# Substitutions at the interface of a nanobody and MadC

The nanobody covered a surface of MadC where an acidic helix lay beside a largely hydrophobic patch of strand and loop residues. MadC is the malonyl-S-ACP:biotin-protein carboxyltransferase of Malonomonas rubra. All structures and outcomes here were computed from predicted interfaces, not measured.

Target sequence: AKWTELQDKSFLEATARERAVGIVDEGTFTEFCGPFDKIYSPHLPLMGEAIEYDDGLVAGVGKIGKKPIFVISQEGRFIGGSIGEVSGAKMVKTIQLASDLYEEMVSEKPDLPEEMRPAVVISFETGGVRLHEANAGLLAHAEVMDQIQNCRGRVPIISLIGSRVGCFGGMGFVAAATDVIIMSQFGRLGLTGPEVIEQEMGKDEFDASDRALVYRTTGGKHKYIIGDCNYLAADSIRSFRETTTAVLQKPMEEIETFRRIGSMEKIKEQIELVKLSVSLKPKDSMDVWAHAGNENPESLINMTLDEFLAQAKRLKA

Starting nanobody sequence: EVQLVESGGGVVQPGRSLRLSCAASGFTFSSYHMHWVRQAPGKGLEWIGYIYHSGRTFYNPSLKSLVTISRDDSTNTLYLQMNSLRAEDTAIYYCAKGTPLYEALTKGRSFDYWGKGTLVTVSS

Folding the sequences together gives this model.
Amino acid sequence: AKWTELQDKSFLEATARERAVGIVDEGTFTEFCGPFDKIYSPHLPLMGEAIEYDDGLVAGVGKIGKKPIFVISQEGRFIGGSIGEVSGAKMVKTIQLASDLYEEMVSEKPDLPEEMRPAVVISFETGGVRLHEANAGLLAHAEVMDQIQNCRGRVPIISLIGSRVGCFGGMGFVAAATDVIIMSQFGRLGLTGPEVIEQEMGKDEFDASDRALVYRTTGGKHKYIIGDCNYLAADSIRSFRETTTAVLQKPMEEIETFRRIGSMEKIKEQIELVKLSVSLKPKDSMDVWAHAGNENPESLINMTLDEFLAQAKRLKA
Amino acid sequence: EVQLVESGGGVVQPGRSLRLSCAASGFTFSSYHMHWVRQAPGKGLEWIGYIYHSGRTFYNPSLKSLVTISRDDSTNTLYLQMNSLRAEDTAIYYCAKGTPLYEALTKGRSFDYWGKGTLVTVSS
Repeated sequence: AKWTELQDKSFLEATARERAVGIVDEGTFTEFCGPFDKIYSPHLPLMGEAIEYDDGLVAGVGKIGKKPIFVISQEGRFIGGSIGEVSGAKMVKTIQLASDLYEEMVSEKPDLPEEMRPAVVISFETGGVRLHEANAGLLAHAEVMDQIQNCRGRVPIISLIGSRVGCFGGMGFVAAATDVIIMSQFGRLGLTGPEVIEQEMGKDEFDASDRALVYRTTGGKHKYIIGDCNYLAADSIRSFRETTTAVLQKPMEEIETFRRIGSMEKIKEQIELVKLSVSLKPKDSMDVWAHAGNENPESLINMTLDEFLAQAKRLKA
Repeated sequence: EVQLVESGGGVVQPGRSLRLSCAASGFTFSSYHMHWVRQAPGKGLEWIGYIYHSGRTFYNPSLKSLVTISRDDSTNTLYLQMNSLRAEDTAIYYCAKGTPLYEALTKGRSFDYWGKGTLVTVSS
């Protein structure tokens, strides 16, 4: 079947819609404001790019088991996955609907079974705010953060980062504010883009054009070791779906313990790791791994996912 | 048994304000979004807006400046405040119970129960 074939598809290579449909159970995905929604910013035609009617963002609801799953999936093929007025509104509304559903369900059944608790899954693929809609995009970031805060303790929000464009700019902060971050080794996550890092550090210390360096400093393996992401998945829709499913089977109280932004101690930890990465004048994550006590960091690059996770657990201890 | 009873209608002069009420029973009022809909003589149904249990509202853009929807969960009452009434606002006004949200999102049914309506006539 078509859904079954999606399970083996590379998460990196998949479209936003394929990721969204494949994460939830077969036949359960209902898309909101699909291609027939033709609202775009008046600034988009000036860019000369093909206009997607969904403004580059797939949103909808499906299920994993009995659990309603609200899905937001960004499409990097649409203007680099940049956030504009319509896509921002869709993201905010989708998260809002998840909390609305949760409130409805607990109002009807105050002891709502954990297996029925709604959740949000966000598959990021964005370089940041759309330049020609910058004000609307920035407002959308603030509104999304408000909705994430509104969901805390009630509706778990899972970030998936493994797409071609990665997750950069203000959306890096959004991802950090969610409860759980799942990355593949190909996923890239940054609070700022590689070029901004290069500007602050100088090219001698960080060369944004060095693709291997970018992956070693923003990539999933490095982010897992320093605790910026909680889980590392293989590059398949199946692996992201299975990891998401396993996380969502946990009680909400446990899921909250994974949150990166929500504890001052964890924030301070991340700041210190960033300072260490910068102070080592890193050529790549291997310098950080060696500092953390890995005697042969070059071998981590070539390990299978299972071998890497076993080694990485020792480094995080 | 779900019951929705609208009241507050009647004859009102143009330019005046009017507040309609909808008394709800037979379901957990505080759990559901609620709607106001109207039907002018010889016209189809026109959706006015809805209100979530949180108090968050959404309105028909053509009516947004003229109406306010509110709710009182302690008395199970839905309200529609209408201002600067015009002859074209003459209609039967209905309140409606929203379908459970997941079903509304996946199956496209917006309402599952309606009141009998209350007539508002705007006439000098």

Numbering was sequential along each chain. Initially, the binder's CDR1 met target S107 and E108, while CDR2 met target Q96, D100 and E103. In CDR3, binder L101, Y102 and L105 covered the hydrophobic patch. Each design was made from, and compared with, the best so far, termed the current lead.

## H33Y/G98R

Neither binder H33 in CDR1 nor G98 in CDR3 touched the target consistently. Were the binder to take on H33Y/G98R, the predicted result would be a loss of binding. No reliable pose emerged, so contacts could not explain the loss, and the starting sequence remained the current lead.

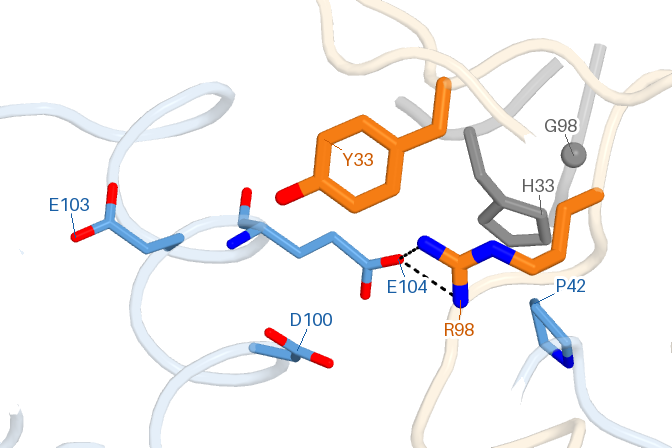
H33Y/G98R is shown with old side chains in gray, new ones in orange, and target P42, D100, E103 and E104 in blue. In every panel, a dashed line is a polar contact in that particular model; only those that persist from model to model count as bonds in the text.

## H33Y/E103A

This design paired H33Y with a substitution at binder E103, a CDR3 residue that also lacked a stable contact. The modelled variant probably bound about as strongly as the current lead. Neither new side chain engaged the target. Binder Y50 and F58 reached target P45 and G48, respectively, without evident benefit, and the pair was dropped.

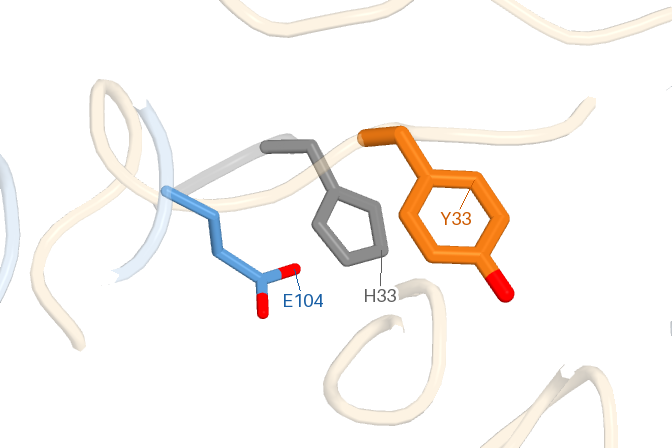
H33Y is shown near target E104.

## H33W

Tryptophan alone replaced the unengaged binder H33. Once H33W was introduced, the nanobody became a tighter binder in the prediction. W33 rested against target L46, suggesting that the larger ring reached nonpolar surface that histidine had missed. This design became the current lead.

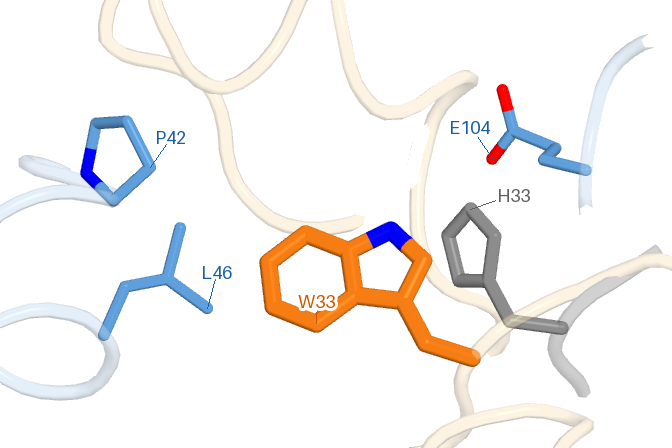
H33W is shown with target P42, L46 and E104.

## Y32W/W33Y

In CDR1, binder Y32 lay against target E108, and W33 against target L46. Were the binder to adopt Y32W/W33Y, the expected result would be weaker binding.

W32 contacted target E104 and hydrogen-bonded to E108, while binder Y33, H35 and W47 met target P42 in a shifted pose. Binder S31 lost its bond to target S107, and binder H53 left target E103. These losses along the helix may have outweighed the gains, and neither substitution was kept.

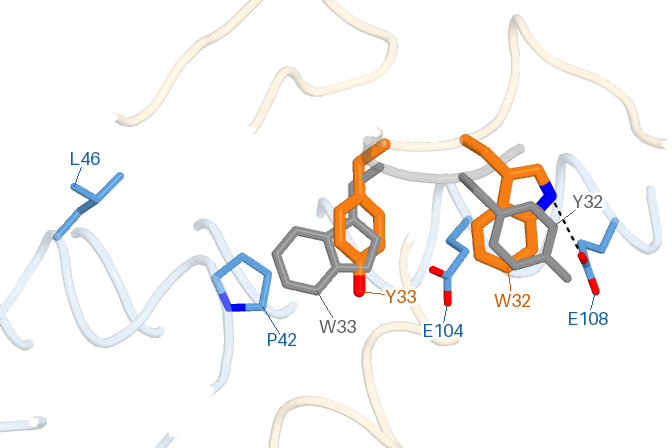
Y32W/W33Y is shown with target P42, L46, E104 and E108.

## W33Y/K107E

Binder W33 touched target L46, whereas binder K107 in CDR3 had no regular partner. The W33Y/K107E variant was predicted to bind more strongly and became the current lead.

The pose shifted, and Y33 hydrogen-bonded to target D100. Binder T28 and Y32 gained bonds to target E108, and binder Y52 to the backbone of target D100. Hydroxyl donors suit an acidic helix, which plausibly explained the gain. E107 made no lasting contact, but neither substitution could be credited alone.

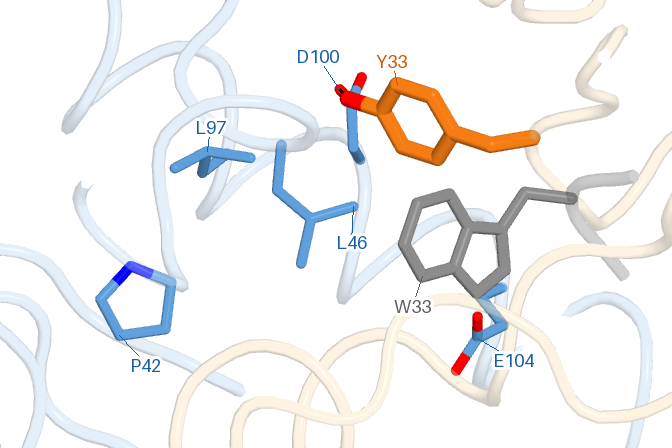
W33Y is shown with target P42, L46, L97, D100 and E104.

## K97R/E107K

Binder K97 and E107, both in CDR3, lacked persistent target contacts. Once K97R/E107K was introduced, the nanobody became a far weaker binder in the model. Neither replacement engaged the target, but the pose moved. Binder P61 reached target E49, while binder T28 and Y32 lost their bonds to target E108 and Y32 left target E104. The effect therefore appeared indirect, and the pair was discarded.

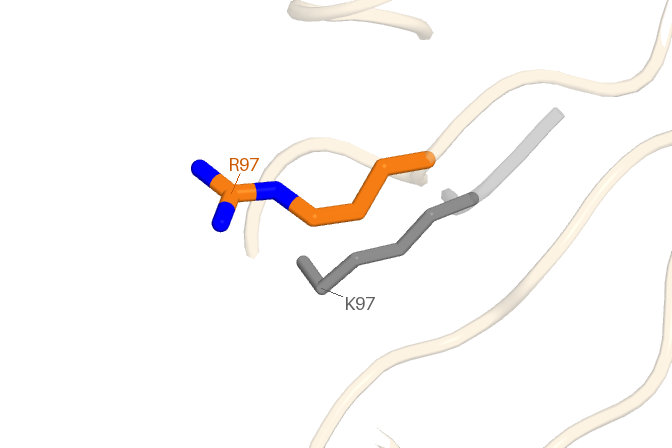
K97R is shown with no target residue close enough to be drawn.

## H53Y/E107K

Binder H53 in CDR2 hydrogen-bonded to target E103, while binder E107 had no steady partner. Were the binder to acquire H53Y/E107K, the computed result would be a large loss of binding. The complex could not be placed with confidence, leaving the cause unresolved. The current lead stood.

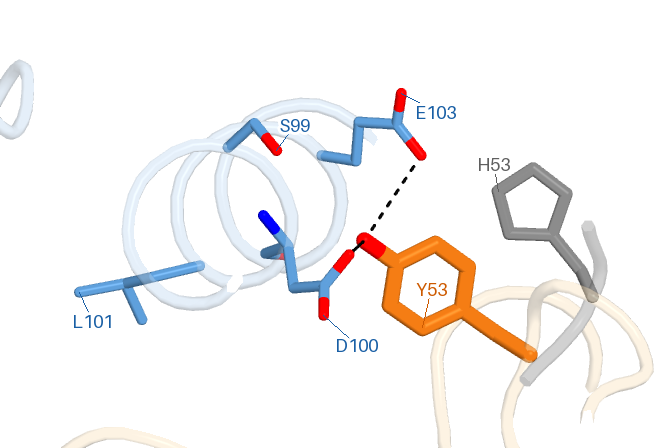
H53Y is shown with target S99, D100, L101 and E103.

## R56K/E107K

Here E107K accompanied a substitution at binder R56 in CDR2, which formed a salt bridge with target D100 and both packed against and hydrogen-bonded to target Q96. The R56K/E107K variant was predicted to bind far less strongly and was not retained.

K56 only grazed Q96, and binder T28, Y32 and Y52 lost helix contacts, although others appeared at target L46, E49 and K93. Lysine probably could not span two partners as arginine's broad guanidinium group had, though E107K may have contributed.

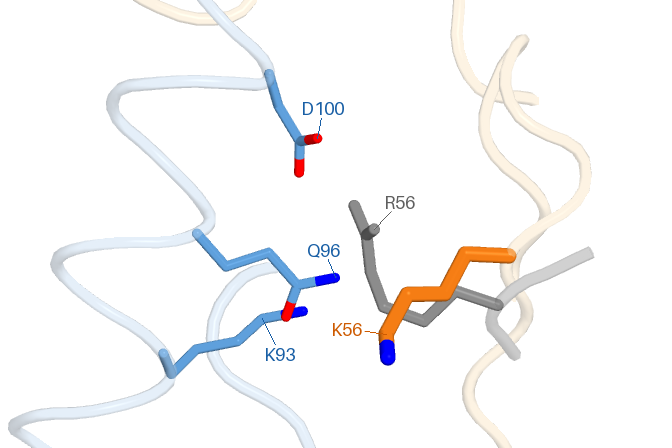
R56K is shown with target K93, Q96 and D100.

## S31A/E107K

Binder S31 in CDR1 hydrogen-bonded to target S107, and binder E107 remained unengaged. Once S31A/E107K was introduced, the nanobody became a tighter binder in the prediction. This design became the current lead, restoring the original lysine.

A31 only brushed target E104, S107 and E108, and K107 found no stable partner. Binder Y52 and H53 lost their hydrogen bonds to target E103. The contacts did not explain the improvement, but those bonds appeared dispensable.

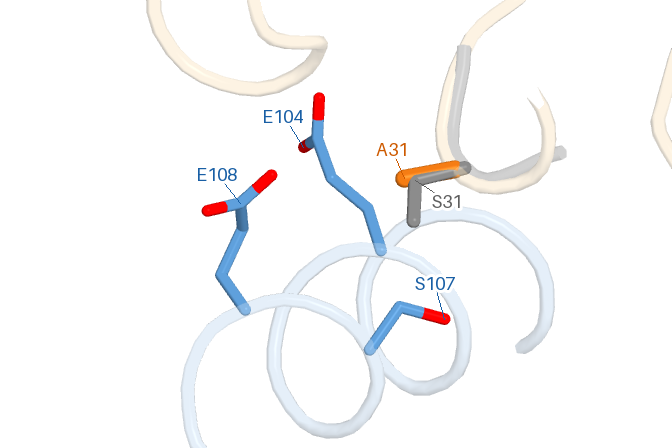
S31A is shown with target E104, S107 and E108.

## S110V

Binder S110 in CDR3 had no sustained target contact. Were the binder to take on S110V, the expected result would be essentially no change in binding. V110 skimmed target P42, binder Y52 regained target E103, and binder F58 met target E49. These additions apparently offered little net benefit, and serine was kept.

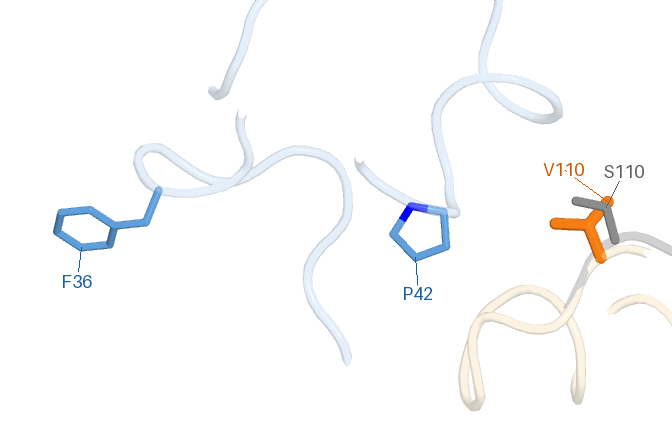
S110V is shown with target F36 and P42.

## T28R/G98S

Binder T28 in CDR1 hydrogen-bonded to target E108, while binder G98 had no consistent contact. The modelled T28R/G98S variant probably bound less strongly and was set aside.

R28 lay against target S107 and E108 and bonded to the S107 backbone, while S98 stayed unengaged. Binder Y52 and H53 regained bonds to target E103. Losing the threonine bond or glycine's flexibility could have been responsible, but the two were not separated.

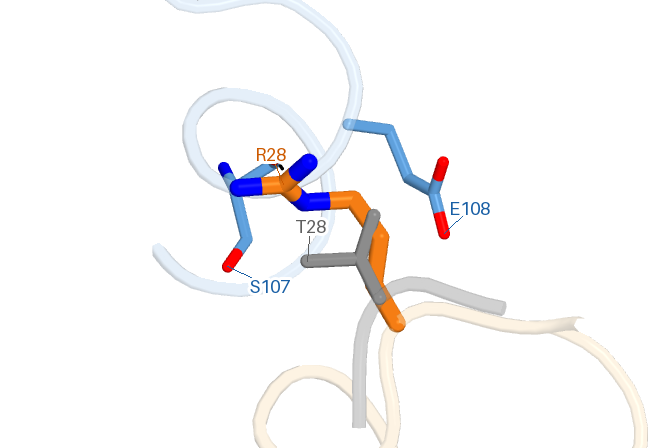
T28R is shown with target S107 and E108.

## A31S/R109L

Binder A31 lightly touched the target helix, and binder R109 in CDR3 had no stable partner. Once A31S/R109L was introduced, the nanobody became a far weaker binder in the model, so the current lead was retained.

S31 met target E108, and L109 settled against target P45 and L46. However, binder Y33 and R56 lost their hydrogen bonds to target D100 and Q96, respectively, and binder Y32 left target E104. The new hydrophobic contacts may have come at the expense of the hold on the helix.

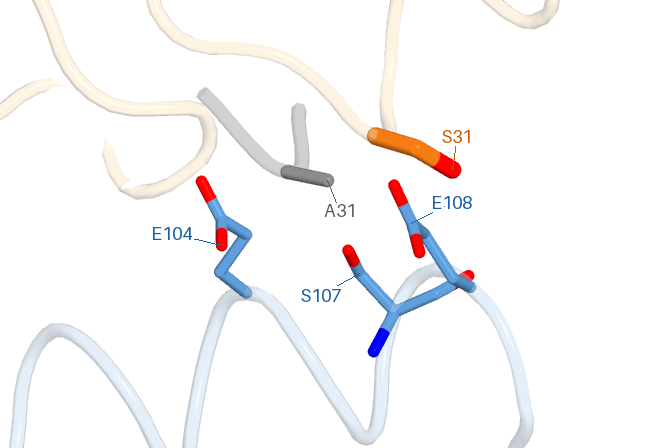
A31S is shown with target E104, S107 and E108.

## A31S/Y33F

Binder A31 grazed the helix, while binder Y33 packed against and hydrogen-bonded to target D100. Were the binder to adopt A31S/Y33F, the predicted result would be a loss of binding.

F33 kept the packing but lacked the hydroxyl needed for the bond. Renewed bonds from binder S31 to target S107 and binder H53 to target E103 did not compensate. This suggested a role for the hydroxyl, although A31S could also have mattered. Neither substitution was kept.

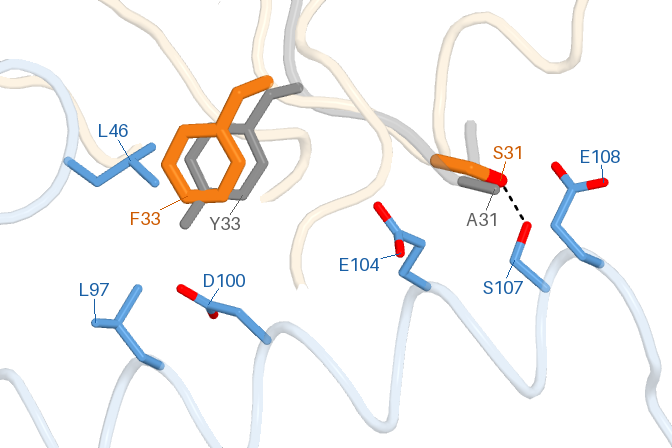
A31S/Y33F is shown with target L46, L97, D100, E104, S107 and E108.

## A31S/L105I

A31S, at the lightly engaged CDR1 position, was combined with a substitution at binder L105, which rested on target F32 and F70. The A31S/L105I variant was predicted to bind far less strongly and was dropped.

I105 kept both partners and added target H43 and V61, and S31 bonded to target S107. Binder L101, however, lost target L97. Isoleucine branches nearer the backbone and may have disturbed CDR3 packing, but its effect was not isolated.

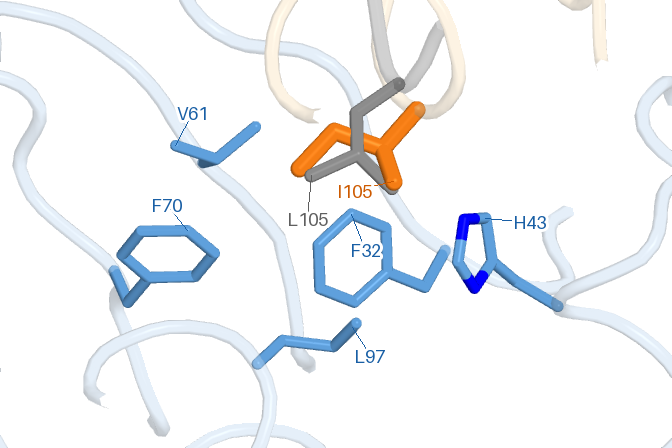
L105I is shown with target F32, H43, V61, F70 and L97.

## S31A/H33Y and the preferences of the target

The best design overall differed from the start only by S31A/H33Y. It was predicted to bind far better than the starting nanobody, and its interface was modelled with moderate confidence.

Final nanobody sequence: EVQLVESGGGVVQPGRSLRLSCAASGFTFSAYYMHWVRQAPGKGLEWIGYIYHSGRTFYNPSLKSLVTISRDDSTNTLYLQMNSLRAEDTAIYYCAKGTPLYEALTKGRSFDYWGKGTLVTVSS

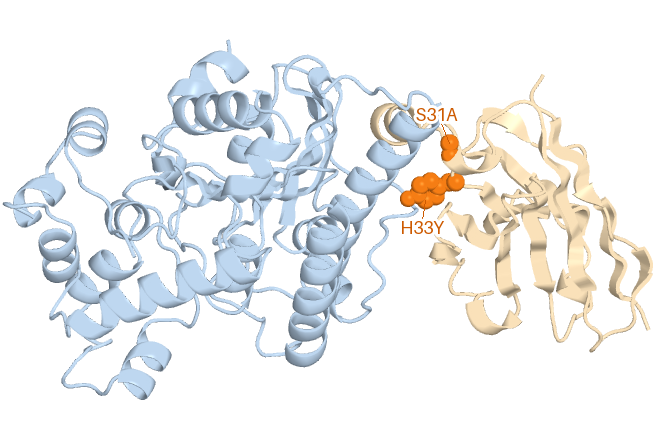
The final complex is shown with the target in pale blue, the binder in pale orange, and the side chains changed by S31A/H33Y as orange spheres.

The predictions favored hydrogen-bond donors along the acidic helix. Binder T28 and Y32 served target E108, binder Y33 and Y52 served target D100, and arginine at binder position 56 spanned target Q96 and D100. Tyrosine at binder position 33 depended on context and fared best alongside a small alanine at position 31. The adjacent patch suited nonpolar and aromatic side chains: binder L101 against target L97 and L101, binder Y102 against target V61, K63 and P68, and binder L105 against target F32 and F70.

The predictions disfavored trading helix contacts for new ones around target P42 to E49. They also disfavored designs that replaced binder T28, Y32, H53, R56, K97, G98, L105 or R109, or carried Y33F, although each was tested only in a pair. Overall, they favored preserving the polar network on the helix and the CDR3 packing over simply adding contacts.